# Fitting a minibinder to a bacterial NYN domain-containing protein

The starting design is a helical, 94-residue minibinder that lays its second helix across a bacterial NYN domain-containing protein, with helices 1 and 3 also touching.

Target sequence: MRSSTGGAGVARLPLAHELKIRQERVAVLVDLSNLLSMANEKMKFLSVVGLVNMLVAQGGNARQRVAGLVADGVSPYDRKRELLFESIRRNGLDVVIRPGKIRDGRADCNADLLLAMEAWKIADNILPDTVIIVSGDKDLEPTVKMLQARGIRVEVASSRSFLSRKLAESADVVHILDGYIEQRPLNRRFLGEAWACHPGHHPASSPSRGNS

Starting binder: MAKKLLKFIQQLKQDTSEDSTELASMHYQLTDQLDKIKDENPDDDDIKEEIEKLKKKLYKYFKNGQDDKNEIIDELMRFVRRNPKYFAEARREL

Computed backbone of the complex, before any changes:
């Protein structure tokens, strides 16, 4: 490679993704209750797996999801999430549940600790190039730092209103989810028109209606 | 919240998704709004009973597709009309 180290704008070092010959290995960690709260605040339906797929594909890189995990801090016996857990598992993501208690009409379970433990296991056992954390919670900042200390690139995804400044400042990349949540058909069209989906993962909905 | 439920019903009318993951999220989000109304009104036994019956119909629709989409939308709107003290203000705003 010839370098023009003294020339501005003539030649530059390859971008990081241009230097990777192999697929970037990506793990995705989702704080399910935090993500669903973002969608509820905007009064929109959301495909959890569609969002995970969009984030993995972001940046135009050939990226491989080598792990995907959804953490939830509610009772595993709560039927209103039963279909959601089933659909997430059928789409190749793990679901890890820490049973919570009801306090003041809400589940009392801190998914941050669960996500931190799972991030640690992923860092030790899977060794991804990148971890994407779907949450805006400031209490995940130490988890970001732990992953970075191991040489793992960390991306954070959240709506603007749920994203803490501390978490945003720690991440290598921040994905603002507002456009995706508000523009349900966008998730299919953002990945390209008729060819947007990887095999078998194409959303059935039309771009002008419902969730994409 | 009553306004959120109305917004979700409106989106359900317009939604054509066959994606099982999105359908599962719709089921959760609709059910969660019904539970919030129930939990905010613990002394209203009639609305608790209505909500529990409605949740069973929602579960069947989203799990198996046994009910027509229009029928489940009609059931949701009937629930709204039968309970104006919870929805009248939100409907005026929409």

Binder F8, L12, M26, Q29 and L30 gather around target loop residue F45. Binder A24, H27 and Y28 meet the target helix bearing K80 and L83. All structures and outcomes here are predictions, and none rests on measurement.

## Design 1

Problem: How does the binder fare with S17->K and T21->V?

Solution: It ranks about level with the start, which remains the working design. V21 still rests on target S47 and V49, but trades a hydrogen bond to N91 for packing against N91 and S87. Position 17 makes no lasting contact.

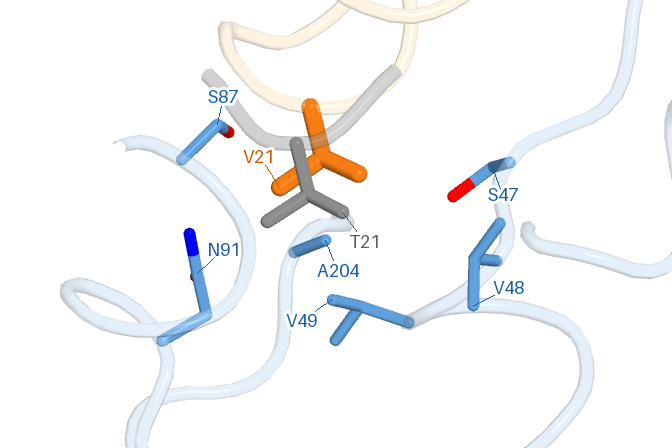
T21->V (old side chain gray, new orange) is shown near target S47, V49, S87 and N91 (blue). Throughout, dashed lines are the polar contacts of just the one model drawn; a bond that most other predictions lack is treated as absent in the text.

## Design 2

Problem: What follows from F8->M and Q11->A in helix 1?

Solution: The design ranks worse and is dropped. Both original residues lie against target M43, K44 and F45, and Q11 hydrogen-bonds to M43's backbone. Their replacements only graze the target, so either loss could be responsible.

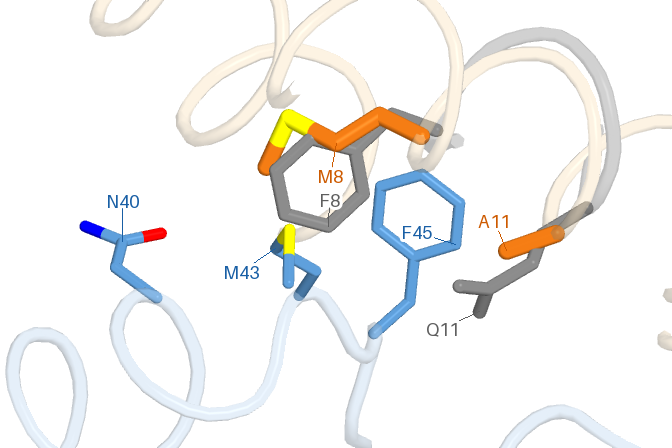
F8->M and Q11->A appear beside target N40, M43 and F45.

## Design 3

Problem: Where do L30->I and F62->Q place the binder?

Solution: It ranks far worse. I30 still meets target F45 and Q62 packs against L83, but binder A24 and H27 lose contacts with that target helix. Removing an aromatic ring from helix 3 may disturb the binder's own packing, though neither change is tested alone.

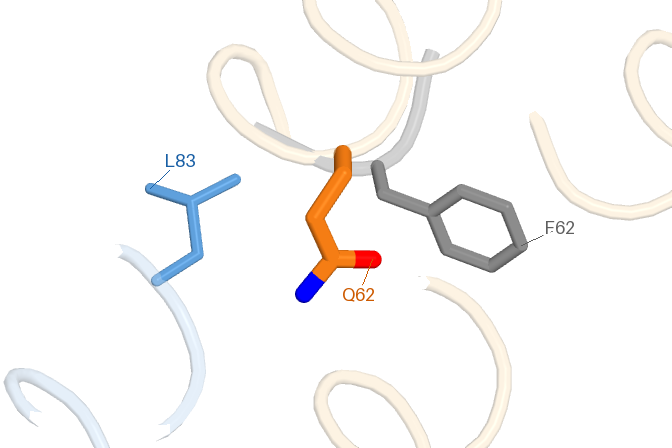
F62->Q is shown with target L83.

## Design 4

Problem: What about E22->A with F62->N?

Solution: This pair also ranks far worse. A22 touches target S47 and N62 touches L83, yet binder A24 loses target L83 and binder H27 loses target K80. The repeated pattern suggests, without proving, that F62 supports helix 2.

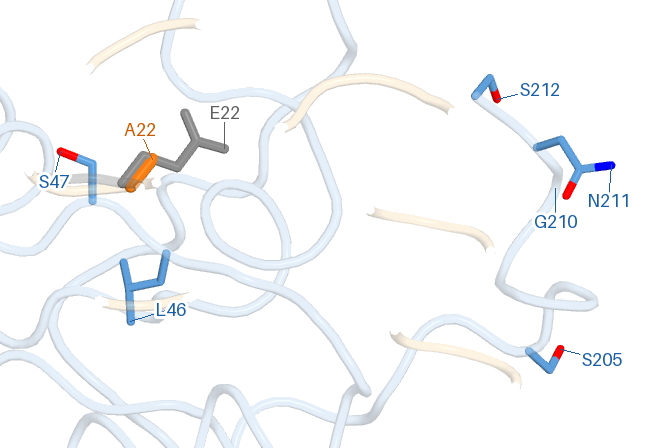
E22->A sits near target L46 and S47.

## Design 5

Problem: What do S20->E and K56->E do?

Solution: The result ranks better and becomes the working design. Where S20 only brushes the target, the longer, negative E20 forms a salt bridge with target R90 and a hydrogen bond with N91. Binder T21 gains bonds to the backbone of target V48 and V49. Position 56 has no stable contact, making E20 the likelier cause.

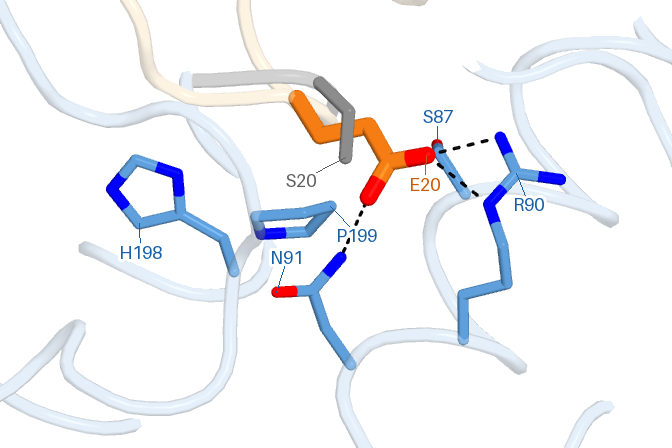
S20->E is drawn with target S87, R90 and N91.

## Design 6

Problem: How do F8->E and E18->Q compare with the working design?

Solution: They rank worse. E8 keeps target F45 but loses M43 and K44, probably because a charged side chain replaces a broad, nonpolar ring poorly. Loop position 18 gives up only a faint touch on target S205.

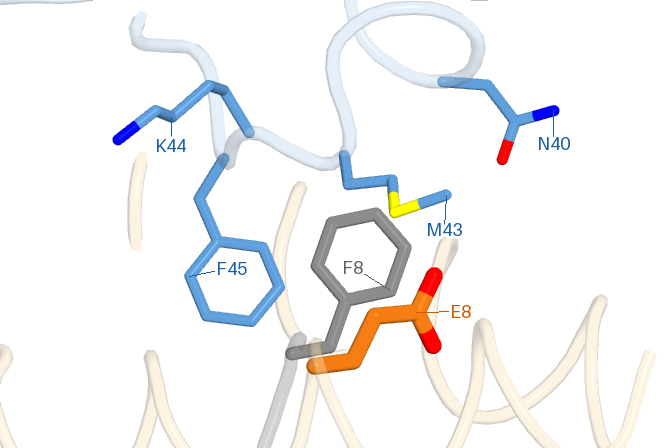
F8->E appears with target M43, K44 and F45.

## Design 7

Problem: What is the effect of Q11->N and S25->M?

Solution: The design ranks better, and both changes carry forward. M25 exchanges serine's hydrogen bond to the backbone of target L46 for packing against L36, F45 and L46, plausibly filling a hydrophobic hollow. The shorter N11 packs less but preserves the bond to target M43's backbone.

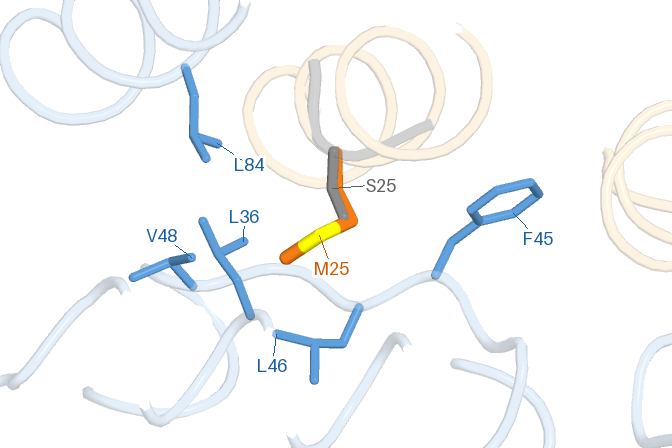
S25->M is shown among target L36, F45 and L46.

## Design 8

Problem: What comes of D19->E and K63->I?

Solution: The ranking hardly moves, and neither is kept. E19 retains a hydrogen bond to target S47. I63 stays against target L83 without the salt bridge to E86, suggesting that this bridge is dispensable.

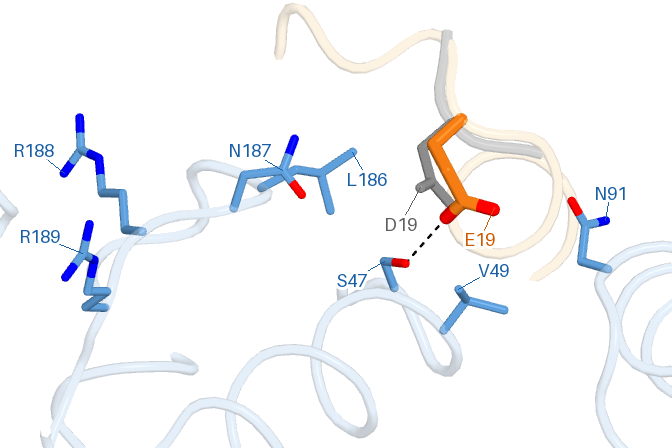
D19->E lies near target S47, V49 and R188.

## Design 9

Problem: How does the binder respond to F8->D and D32->E?

Solution: It ranks worse. E32 maintains the salt bridge with target K80, whereas D8 loses target M43 and K44. Binder Q29 also shifts its hydrogen bond from target N40 to K44's backbone. The missing ring is again the likely cost.

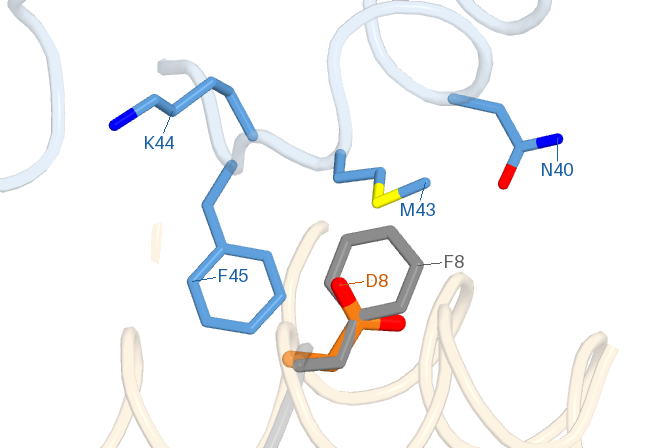
F8->D is drawn beside target N40, M43, K44 and F45.

## Design 10

Problem: What happens with K4->R and M26->Y?

Solution: The design ranks far worse. R4 bonds to target N40, now through its backbone, and Y26 still meets F45, but the binder shifts position. Binder T21 loses its bond to target V48, and binder Q29 its bond to target N40. Tyrosine's bulk may force the move, though R4 could contribute.

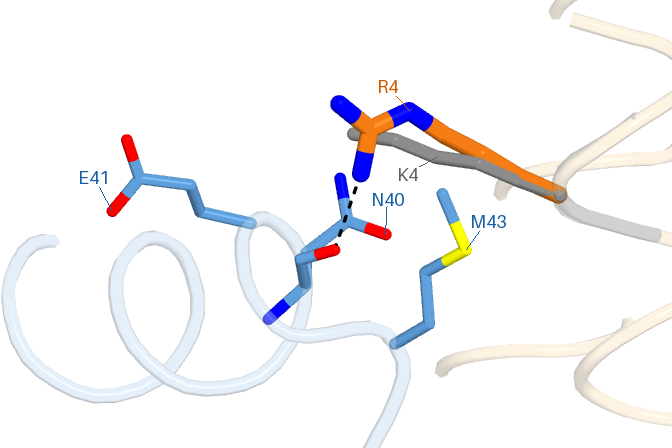
K4->R appears with target N40, E41 and M43.

## Design 11

Problem: How do L12->I and D15->S fare?

Solution: They rank about the same and are left behind. I12, hydrophobic like leucine, still contacts target F45, which loop residue D15 only skims and S15 does not steadily reach.

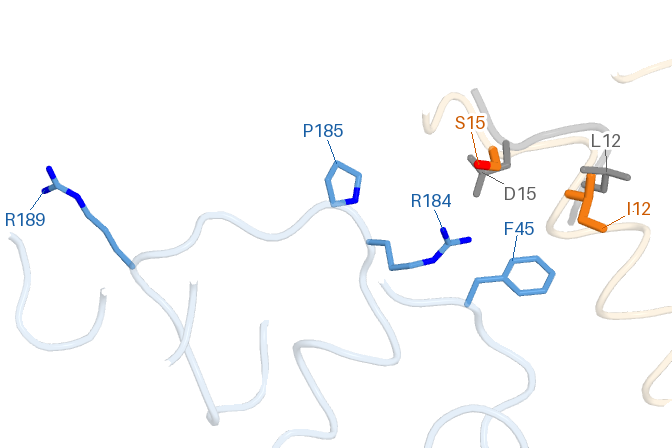
L12->I and D15->S are shown near target F45 and P185.

## Design 12

Problem: What results from Q14->P and E18->R?

Solution: The ranking holds, as does the working design. Neither position has a lasting target contact before or after, and a little packing lost by binder E20 and E22 seems tolerable.

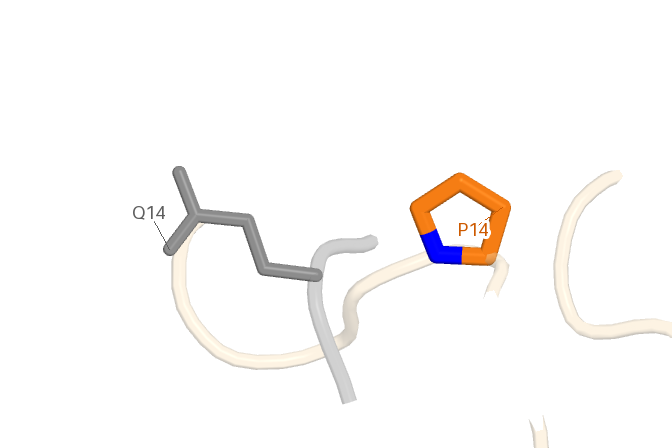
Q14->P is shown with no target residue close by.

## Design 13

Problem: Where do Q29->L and K85->D leave the binder?

Solution: It ranks better, giving a new working design. L29 forgoes a hydrogen bond to target N40 but still packs against N40 and F45, where a nonpolar side chain may fit more comfortably. Binder E22 gains a salt bridge with target R184, and binder D15 reaches target P185. Position 85 lies off the interface, but its contribution cannot be separated.

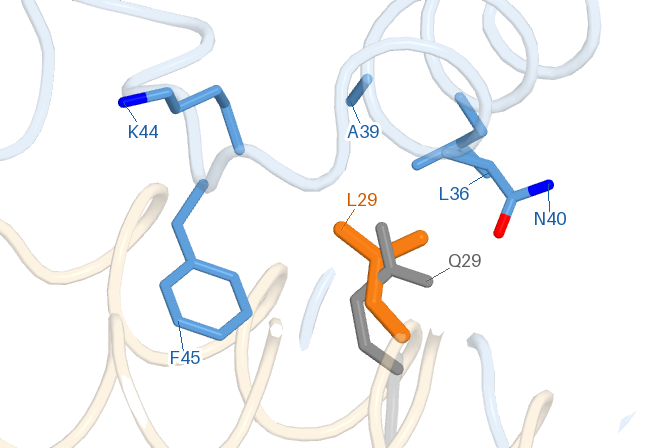
Q29->L sits among target L36, N40 and F45.

## Design 14

Problem: What do D68->T and I72->L bring?

Solution: The design ranks much the same and is not adopted. Neither site engages the target. Binder E22 loses its bridge to target R184, apparently at little cost.

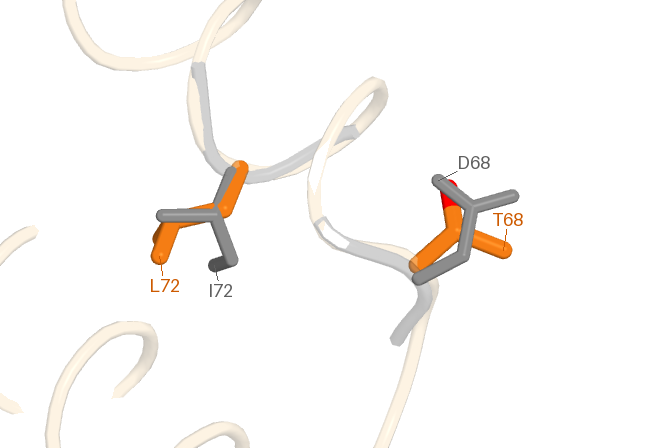
D68->T and I72->L appear without nearby target residues.

## Design 15

Problem: How does L12->F with K69->Q compare?

Solution: It roughly ties, so the working design stands. F12 meets target F45 as leucine does, and position 69 stays out of contact. Binder Y28 gains a hydrogen bond to target R81, while the bridge to target R184 disappears.

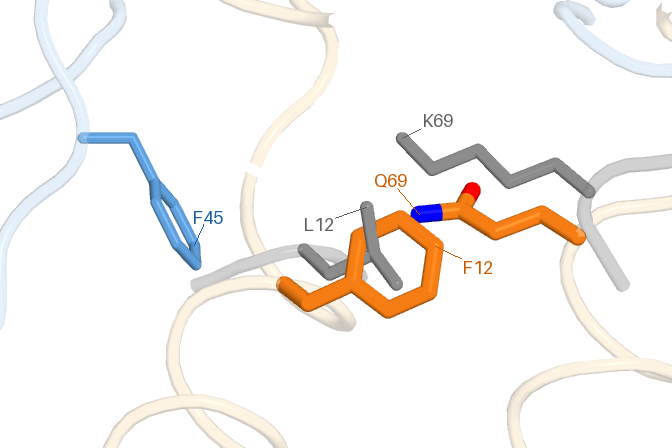
L12->F and K69->Q are drawn with target F45.

## Design 16

Problem: What follows from Q14->S and E22->P?

Solution: The pair ranks far worse. S14 loses only a glancing contact with target P185, but P22 loses target F45, L46 and R184, keeping just S47. Binder E20 also loses its bond to target N91. Proline lacks a backbone hydrogen-bond donor and may distort this end of helix 2.

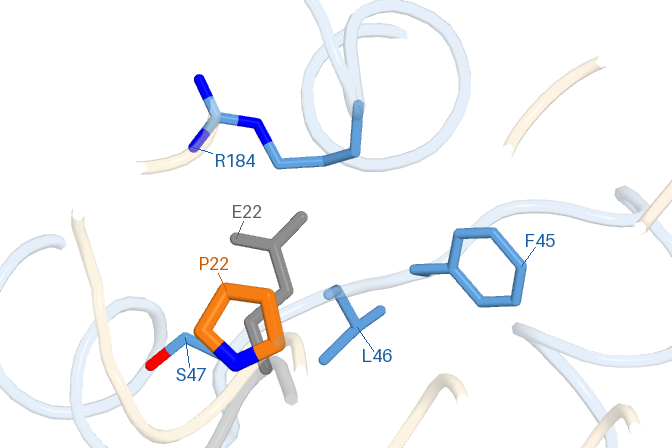
E22->P is shown with target F45, L46, S47 and R184.

## Design 17

Problem: What is the outcome of F8->L and Y28->E?

Solution: This design ranks worse. E28 forms a salt bridge with target R81 but gives up tyrosine's packing against K80 and L84, while L8 loses target K44. The new charge pair seems unable to repay the loss of two rings.

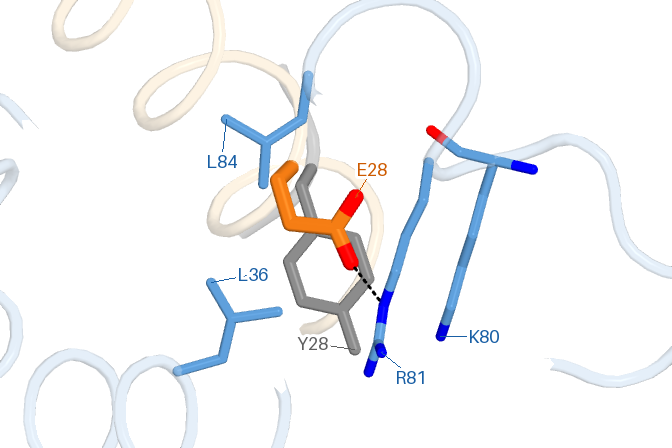
Y28->E lies among target L36, K80, R81 and L84.

## Design 18

Problem: How do L5->F and D67->G fare?

Solution: The ranking is essentially unchanged, and neither is retained. Neither position steadily contacts the target, though binder D15 loses its touch on target P185.

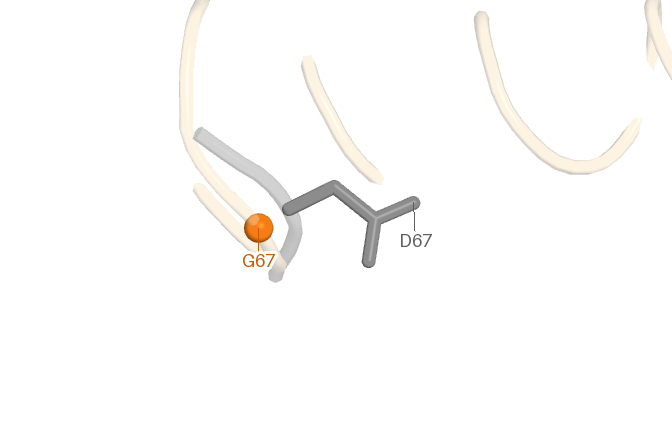
D67->G is shown with no target residue in range.

## The resulting binder

Design 13 is the best overall. It carries Q11->N, S20->E, S25->M, Q29->L, K56->E and K85->D, ranks far better than the start, and has a confidently predicted interface.

Final binder: MAKKLLKFIQNLKQDTSEDETELAMMHYLLTDQLDKIKDENPDDDDIKEEIEKLKEKLYKYFKNGQDDKNEIIDELMRFVRRNPDYFAEARREL

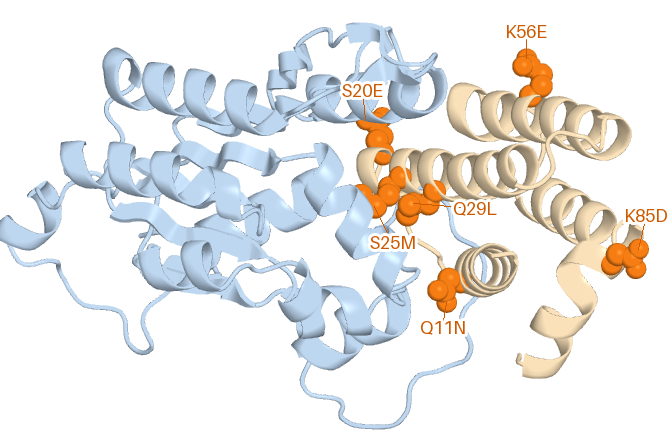
The final complex shows the target in pale blue, the binder in pale orange and the changed side chains as orange spheres.

## What this target wants

The predictions favor a hydrophobic cluster around target F45, formed by binder F8, L12, M25, M26 and L29. Every design replacing F8 ranks worse, whereas position 12 also accepts isoleucine or phenylalanine. Binder A24, H27 and aromatic Y28 cover the target helix from K80 to L84.

Around this core, the favored side chains are polar: N11 for target M43's backbone, acidic E20 for target R90 and N91, T21 for target S47 to V49 (valine is tolerated in the starting design), and acids at 32 and 35 for target K80. Salt bridges to target E86 and R184 appear optional.

Because the changes come in pairs, individual effects remain inferences. With that caution, the predictions favor keeping the rings at binder positions 8, 28 and 62, and avoiding proline at 22 and the combination of arginine at 4 with tyrosine at 26.